User: The target is bacteriophage Gp15 protein.

Target sequence: MYPTHAEINGEIYPINTDYRVAKECYEIINDDTISDQERALAVIYKLFGFVPLENGEAFLDKASFFLTCGQKQENKSDEPPDFDVNEDEGFIEASFKSCYGVDLDEVNMHWWKFNDLIQGLDKHCILSRVREIRNYDLNEIKDPIQRSKMAEAQERLKLPERISTEEQEKIDEFDALFGGD

Starting minibinder: SIEKLRERFIEVSLAYMAFKDPDFTPEEREEQREYLKGMDYQELFKLYHEYRTKLKAKREELRRRR

In silico complex, binder last:
Amino acid sequence: MYPTHAEINGEIYPINTDYRVAKECYEIINDDTISDQERALAVIYKLFGFVPLENGEAFLDKASFFLTCGQKQENKSDEPPDFDVNEDEGFIEASFKSCYGVDLDEVNMHWWKFNDLIQGLDKHCILSRVREIRNYDLNEIKDPIQRSKMAEAQERLKLPERISTEEQEKIDEFDALFGGD
Amino acid sequence: SIEKLRERFIEVSLAYMAFKDPDFTPEEREEQREYLKGMDYQELFKLYHEYRTKLKAKREELRRRR
């Protein structure tokens, strides 16, 4: 059963479970223009609807558990994810339409269900093909021309590790204008 | 530090107020700063988050124009 509440120190708190809320949380997590503490508070706020005055660490643990769909953050993993709910939004929307006949813009959906449906996507849908390209081992391609074409496809589909330097400079200029007024 | 967070929330809120109202004077800015310093944490964070979200949406709009 998909969770709808979190228990923290004997109290029960409802969670904003819609997949769009989780997408916003991941945008916040990846926003390098704000501090770790600001990110944590904003994530808690989006999921629980308020900023706790105490037990913030417990709220953040429950938020992390919810956002990772119940997976423990147990080990350091060097393997990056092969898709991102925000960067791949178009591929995800197209895949849900082609595979399930669902227009994601028109539905409310629990975040865990959204992820289960991602796992269930047909291998021929666009998101699955993008993930396959990202994960392909270039050493398995012996033809140099085909290997180069695959490498070019991988570069075009490469997920950013952080906000680009150009976008960060523009954000800083924008913030400076508002701070200066 | 909680005091640094409150100061950040206040500065972002004042920046949006100045963005929204071109007649926002430095005297009004200081009056609003004192008002915001007295706000409850829940109310201040809620205001900060709403204003930050609107500023981010405007930045995204400007980015798309390029």
């Amino acid at each position: 059963m998909y969770p709808t509440h979190a228990e923290i120190n004997g109290e029960i708190y409802p969670i904003n479970t819609d997949y769009r809320v989780a997408k916003e949380c991941y945008e916040i997590i990846n926003d390098d223009t704000i501090s770790d503490q600001e990110r944590a508070l904003a994530v808690i706020y989006k999921l629980f609807g308020f900023v706790p005055l105490e037990n913030g660490e417990a709220f953040l643990d429950k938020a992390s558990f919810f956002l990772t769909c119940g997976q423990k953050q147990e080990n350091k993993s060097d393997e990056p994810p092969d898709f991102d709910v925000n960067e791949d939004e178009g591929f995800i929307e197209a895949s849900f339409k082609s595979c399930y006949g669902v227009d994601l813009d028109e539905v409310n959906m629990h975040w865990w269900k959204f992820n289960d449906l991602i796992q269930g996507l047909d291998k021929h849908c666009i998101l699955s093909r993008v993930r396959e390209i990202r994960n392909y081992d270039l050493n398995e391609i012996k033809d140099p021309i085909q290997r180069s074409k695959m490498a070019e496809a991988q570069e075009r589909l490469k997920l950013p590790e952080r906000i680009s330097t150009e976008e960060q400079e523009k954000i800083d200029e924008f913030d400076a204008l508002f701070g200066g007024d | 530090s909680i005091e640094k967070l409150r100061e950040r929330f206040i500065e972002v809120s004042l920046a949006y107020m100045a963005f929204k109202d071109p007649d926002f004077t430095p005297e009004e800015r200081e009056e609003q700063r004192e008002y915001l310093k007295g706000m409850d944490y829940q109310e201040l964070f809620k205001l900060y988050h709403e204003y930050r979200t609107k500023l981010k949406a405007k930045r995204e709009e400007l980015r798309r124009r390029r």

Reply: All structures and changes in binding here are computed predictions, not measurements.

User: What do the binder substitutions F9→W, F45→I and L55→M do in the first round?

Reply: The modelled interaction gets much weaker. Binder F45, on helix 3, originally nestles against target L41, A42, Y45 and V51, while binder F9 only grazes the target and L55 makes no lasting contact. The variant has no reliable placement, and the three effects cannot be separated. The starting design remains the reference, the best so far.

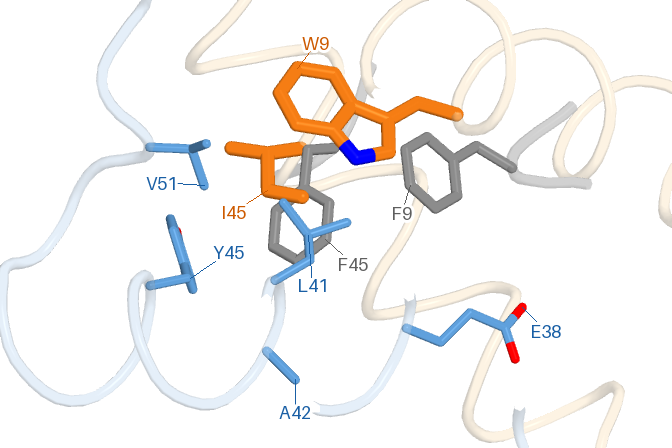
Binder F45→I and F9→W near target E38, L41, A42, Y45 and V51, with old side chains gray, new ones orange and target residues blue. Dashes in these pictures mark polar contacts in a single prediction; some don't hold up in repeat predictions, and the text doesn't count them.

User: And R63→H?

Reply: Predicted binding is essentially unchanged, so the reference stays. The pose shifts, but neither side chain steadily touches the target from this position late in helix 3.

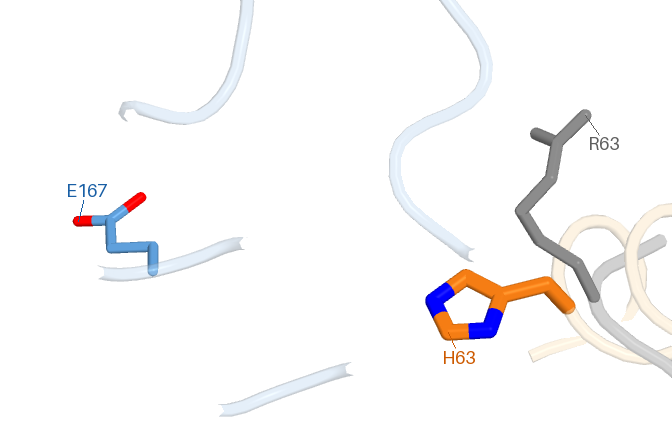
Binder R63→H with target E167.

User: What about F45→K with R66→Y?

Reply: The pair ranks far worse and is dropped. The model finds no convincing pose. Binder R66, in a loop, has no stable contact to lose, so the likelier cause is a charged lysine replacing the ring in a hydrophobic patch.

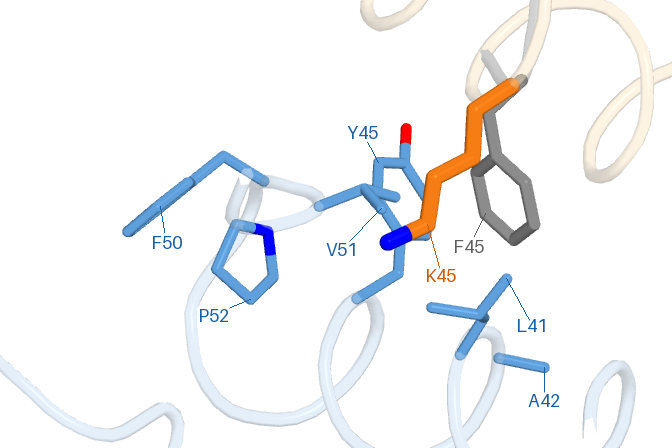
Binder F45→K with target L41, A42, Y45 and V51.

User: How do F19→Y and H49→I fare?

Reply: They are predicted to weaken binding greatly and are not kept. Binder H49 rests against target Y45 and K46, whereas binder F19 lies off the interface. The variant cannot be placed reliably, perhaps because branched isoleucine fits poorly where a flat ring sat.

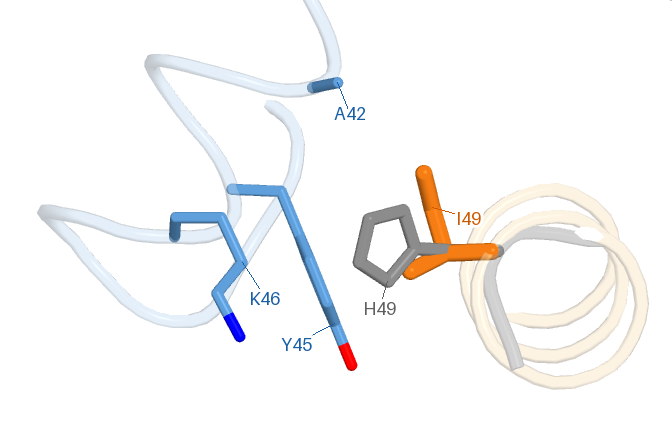
Binder H49→I with target A42, Y45 and K46.

User: And H49→E alone?

Reply: This design is less likely to bind, by the model, and the reference stands. Its pose is uncertain. Glutamate could in principle pair with target K46, but apparently that cannot replace the ring's packing.

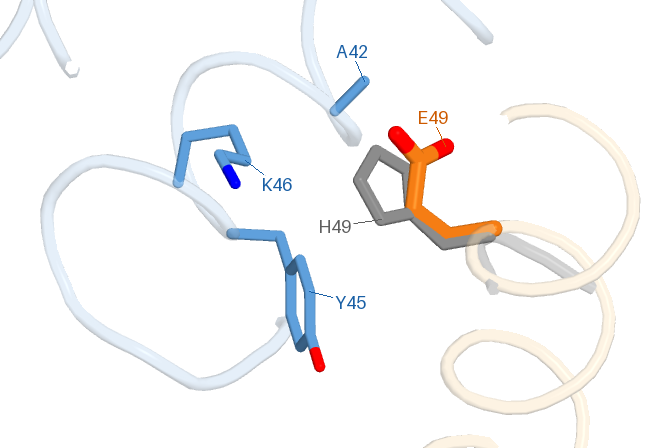
Binder H49→E with target A42, Y45 and K46.

User: What does R52→Y do?

Reply: The modelled interaction gets stronger, making this the new reference. On helix 3, arginine hydrogen-bonds to target T33 and leans on I34. Tyrosine keeps the I34 contact and bonds to target D31 instead, while binder K56 gains a hydrogen bond to the backbone of target E27. A rigid ring with a polar tip may suit this partly greasy, partly acidic loop.

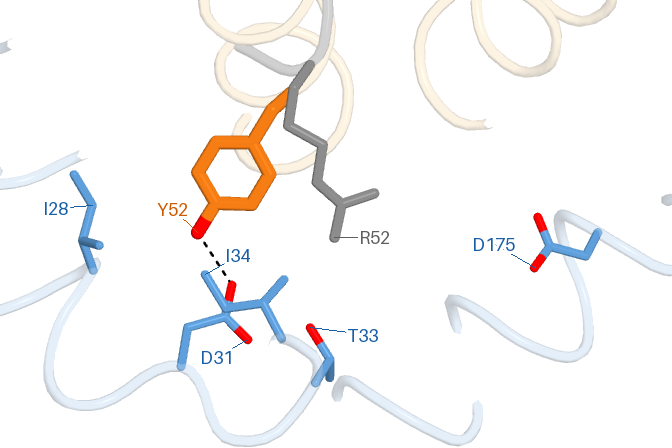
Binder R52→Y with target I28, D31, T33 and I34.

User: How about R8→H, F45→G and R59→V?

Reply: The result is expected to be a much weaker binder and is set aside. No dependable pose emerges. Histidine probably cannot keep binder R8's salt bridge from helix 1 to target E38, and glycine removes the F45 ring entirely. Binder R59 only brushes target T33, though no single substitution can be blamed.

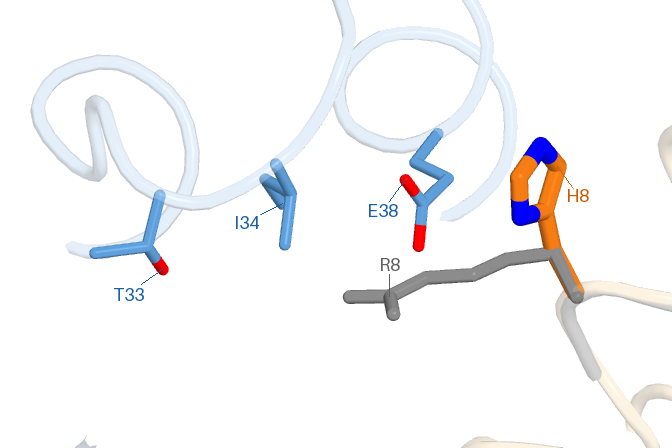
Binder R8→H with target T33, I34 and E38.

User: What happens with Y52→R and K56→E?

Reply: They rank far worse, so Y52 and K56 stay. The pose becomes unreliable. Arginine at 52 was tolerated in the starting design, which points to the charge reversal: binder K56 forms a salt bridge with target D31, which glutamate would likely repel.

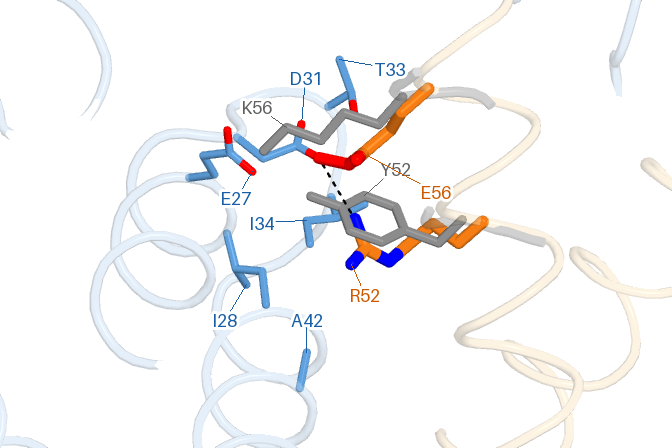
Binder Y52→R and K56→E with target E27, D31, T33 and I34.

User: And Y41→M with R59→I?

Reply: By the model, this variant is far less likely to bind, and it is discarded. Binder Y41, on helix 3, lies against target L53, while binder R59 hardly reaches the target. Losing the aromatic ring may matter more, but with two changes and no trustworthy pose, that is tentative.

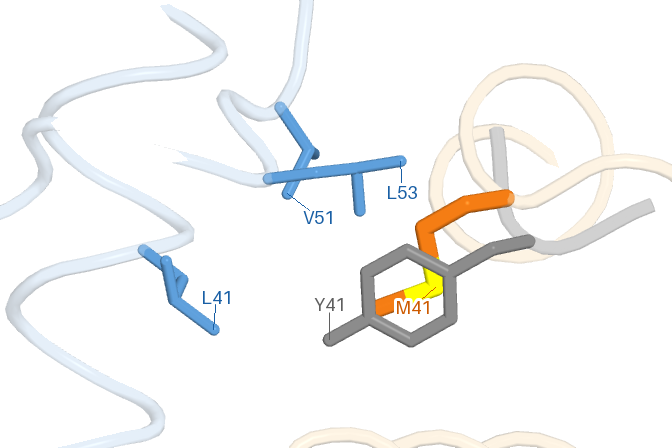
Binder Y41→M with target L41, V51 and L53.

User: What comes of F9→I, Q42→R and R59→V?

Reply: The modelled interaction weakens sharply, leaving the reference in place. Binder Q42 touches target V51 and hydrogen-bonds to its backbone; the other two make only glancing contact. A long, charged arginine might disrupt that bond, but the variant has no clear pose and the cause is not isolated.

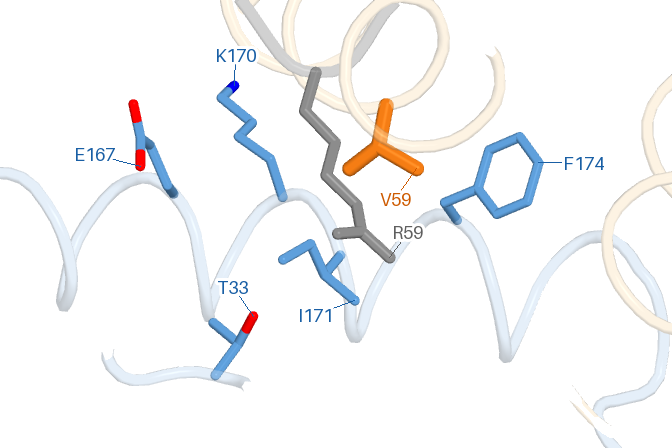
Binder R59→V with target T33, E167, K170, I171 and F174.

User: What about K56→Q?

Reply: It is predicted to weaken binding greatly, so lysine stays. Glutamine still hydrogen-bonds to target D31, but loses both the salt bridge and the bond to the backbone of target E27. This suggests that the position needs positive charge and reach, beyond simple polarity.

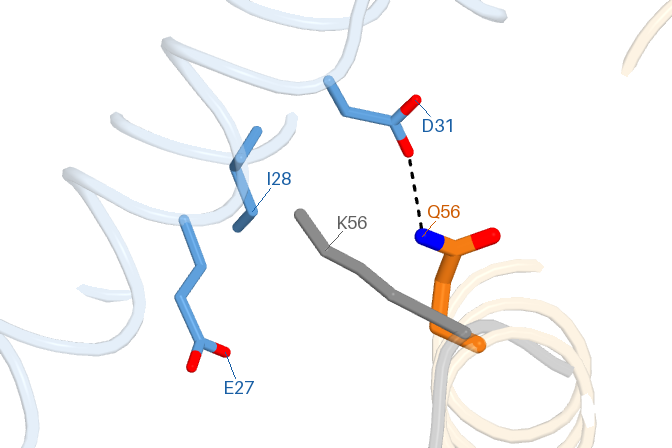
Binder K56→Q with target E27, I28 and D31.

User: And H49→F?

Reply: This design is expected to be a stronger binder and becomes the reference. Phenylalanine keeps histidine's contacts with target Y45 and K46 and adds I28 and A42. A larger, nonpolar ring seems to cover this helical surface more fully, with a flat shape that isoleucine and glutamate lack.

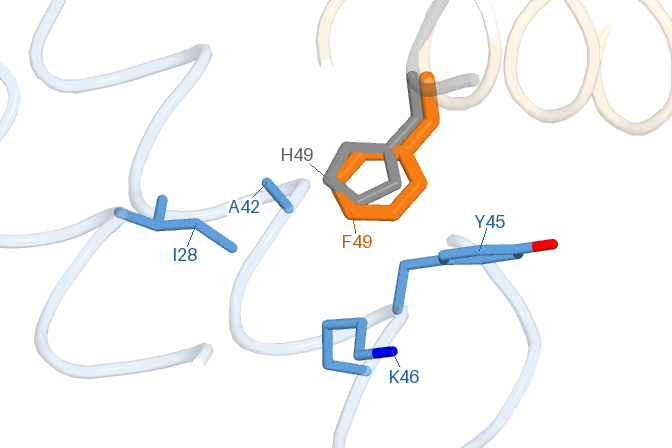
Binder H49→F with target I28, A42, Y45 and K46.

User: How does a round with D23→G and K58→E go?

Reply: It ranks worse, and neither is kept. Binder position 23 is in a loop and 58 is on helix 3. Neither holds a target contact before or after, so the contacts do not explain the decline.

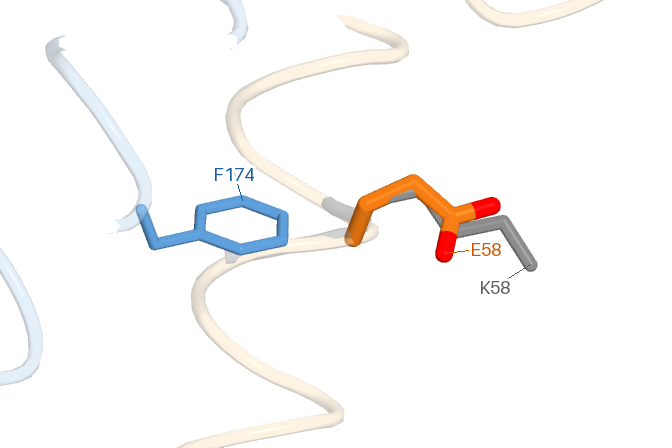
Binder K58→E with target F174.

User: What do S13→I, A18→G and Q42→N do?

Reply: Together they are predicted to strengthen binding, and all three enter the reference. The shorter asparagine keeps the bond to the backbone of target V51 but gives up the packing there. Elsewhere, binder K46 now meets target Y45, and binder K56 adds a salt bridge to target E27. Positions 13 and 18, on helix 1, stay off the interface, but the credit cannot be divided.

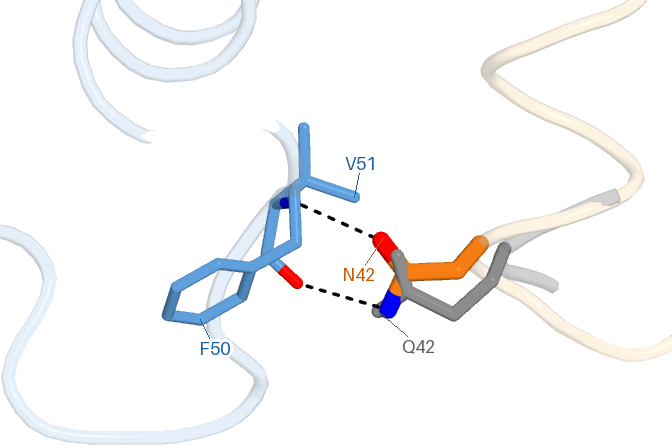
Binder Q42→N with target F50 and V51.

User: And P26→D with Y51→S?

Reply: The pair ranks better and is carried forward. Neither binder position, on helices 2 and 3 respectively, steadily touches the target before or after. Binder K56 even loses its salt bridge to target E27, and binder R59 a hydrogen bond to target T33, so the contacts leave this gain unexplained.

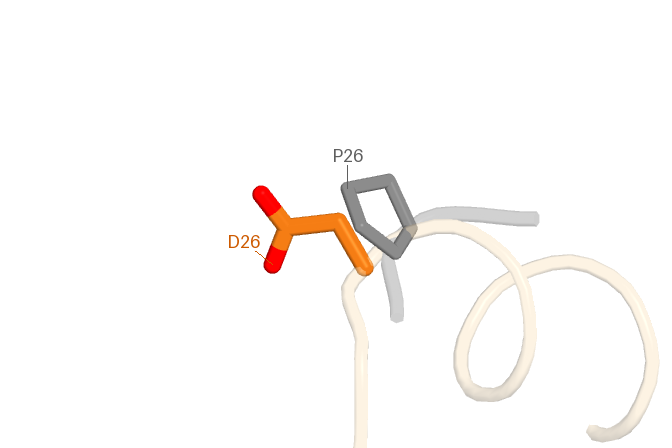
Binder P26→D, with no target residue close enough to draw.

User: What about L5→T and F49→V?

Reply: The modelled interaction gets much weaker, and the reference holds. Binder L5, on helix 1, sits against target Q37 and L41, and binder F49 spans target I28, A42, Y45 and K46. Both replacements are smaller and probably leave gaps, though there is no credible pose to confirm it.

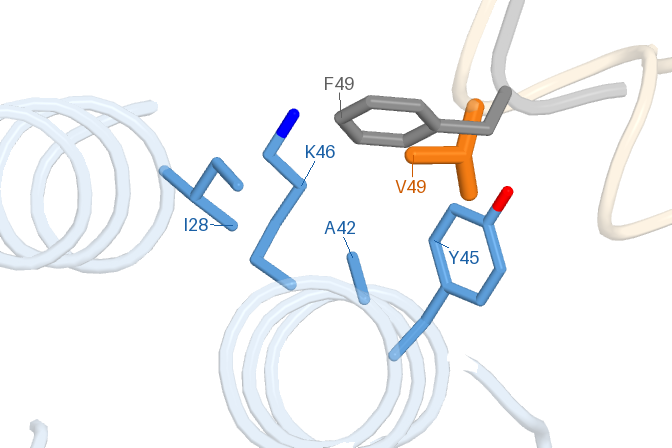
Binder F49→V with target I28, A42, Y45 and K46.

User: And F9→W by itself?

Reply: It makes the design far less likely to bind, by the model, and is rejected. Binder F9, on helix 1, only skims target E38 and L41, yet tryptophan leaves no settled pose, perhaps because it is too bulky. The first round's loss therefore cannot simply be pinned on F45→I.

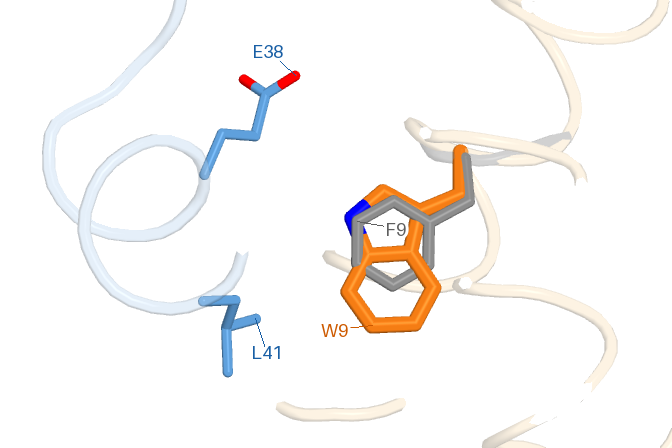
Binder F9→W with target E38 and L41.

User: Which design is best overall, and what does this target want?

Reply: The best carries S13→I, A18→G, P26→D, Q42→N, H49→F, Y51→S and R52→Y. It ranks far better than the start, with a confidently predicted interface.

Final sequence: SIEKLRERFIEVILAYMGFKDPDFTDEEREEQREYLKGMDYNELFKLYFESYTKLKAKREELRRRR

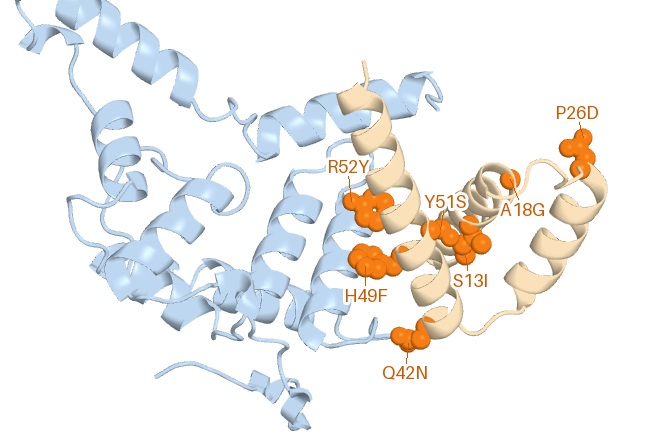
The final complex, with the target pale blue, the binder pale orange and side chains that differ from the start as orange spheres.

The predictions favor an aromatic face on binder helix 3: Y41 against target V51 and L53, F45 on the hydrophobic patch around target L41 and Y45, F49 reaching target I28 and A42, and Y52 meeting target D31 and I34. Single substitutions support the rings at 49 and 52; the evidence for 41 and 45 comes only from combined changes.

Around that face, they favor a positive K56 beside target D31, an amide at binder 42 for the backbone of target V51, and binder R8 and Y48 pairing with target E38, although Y48 is never varied. Binder L5 adds packing against target Q37 and L41.

They disfavor a neutral or acidic replacement at binder 56, glutamate at 49 and tryptophan at 9. Every variant that removes the ring at 41, 45 or 49 also ranks worse.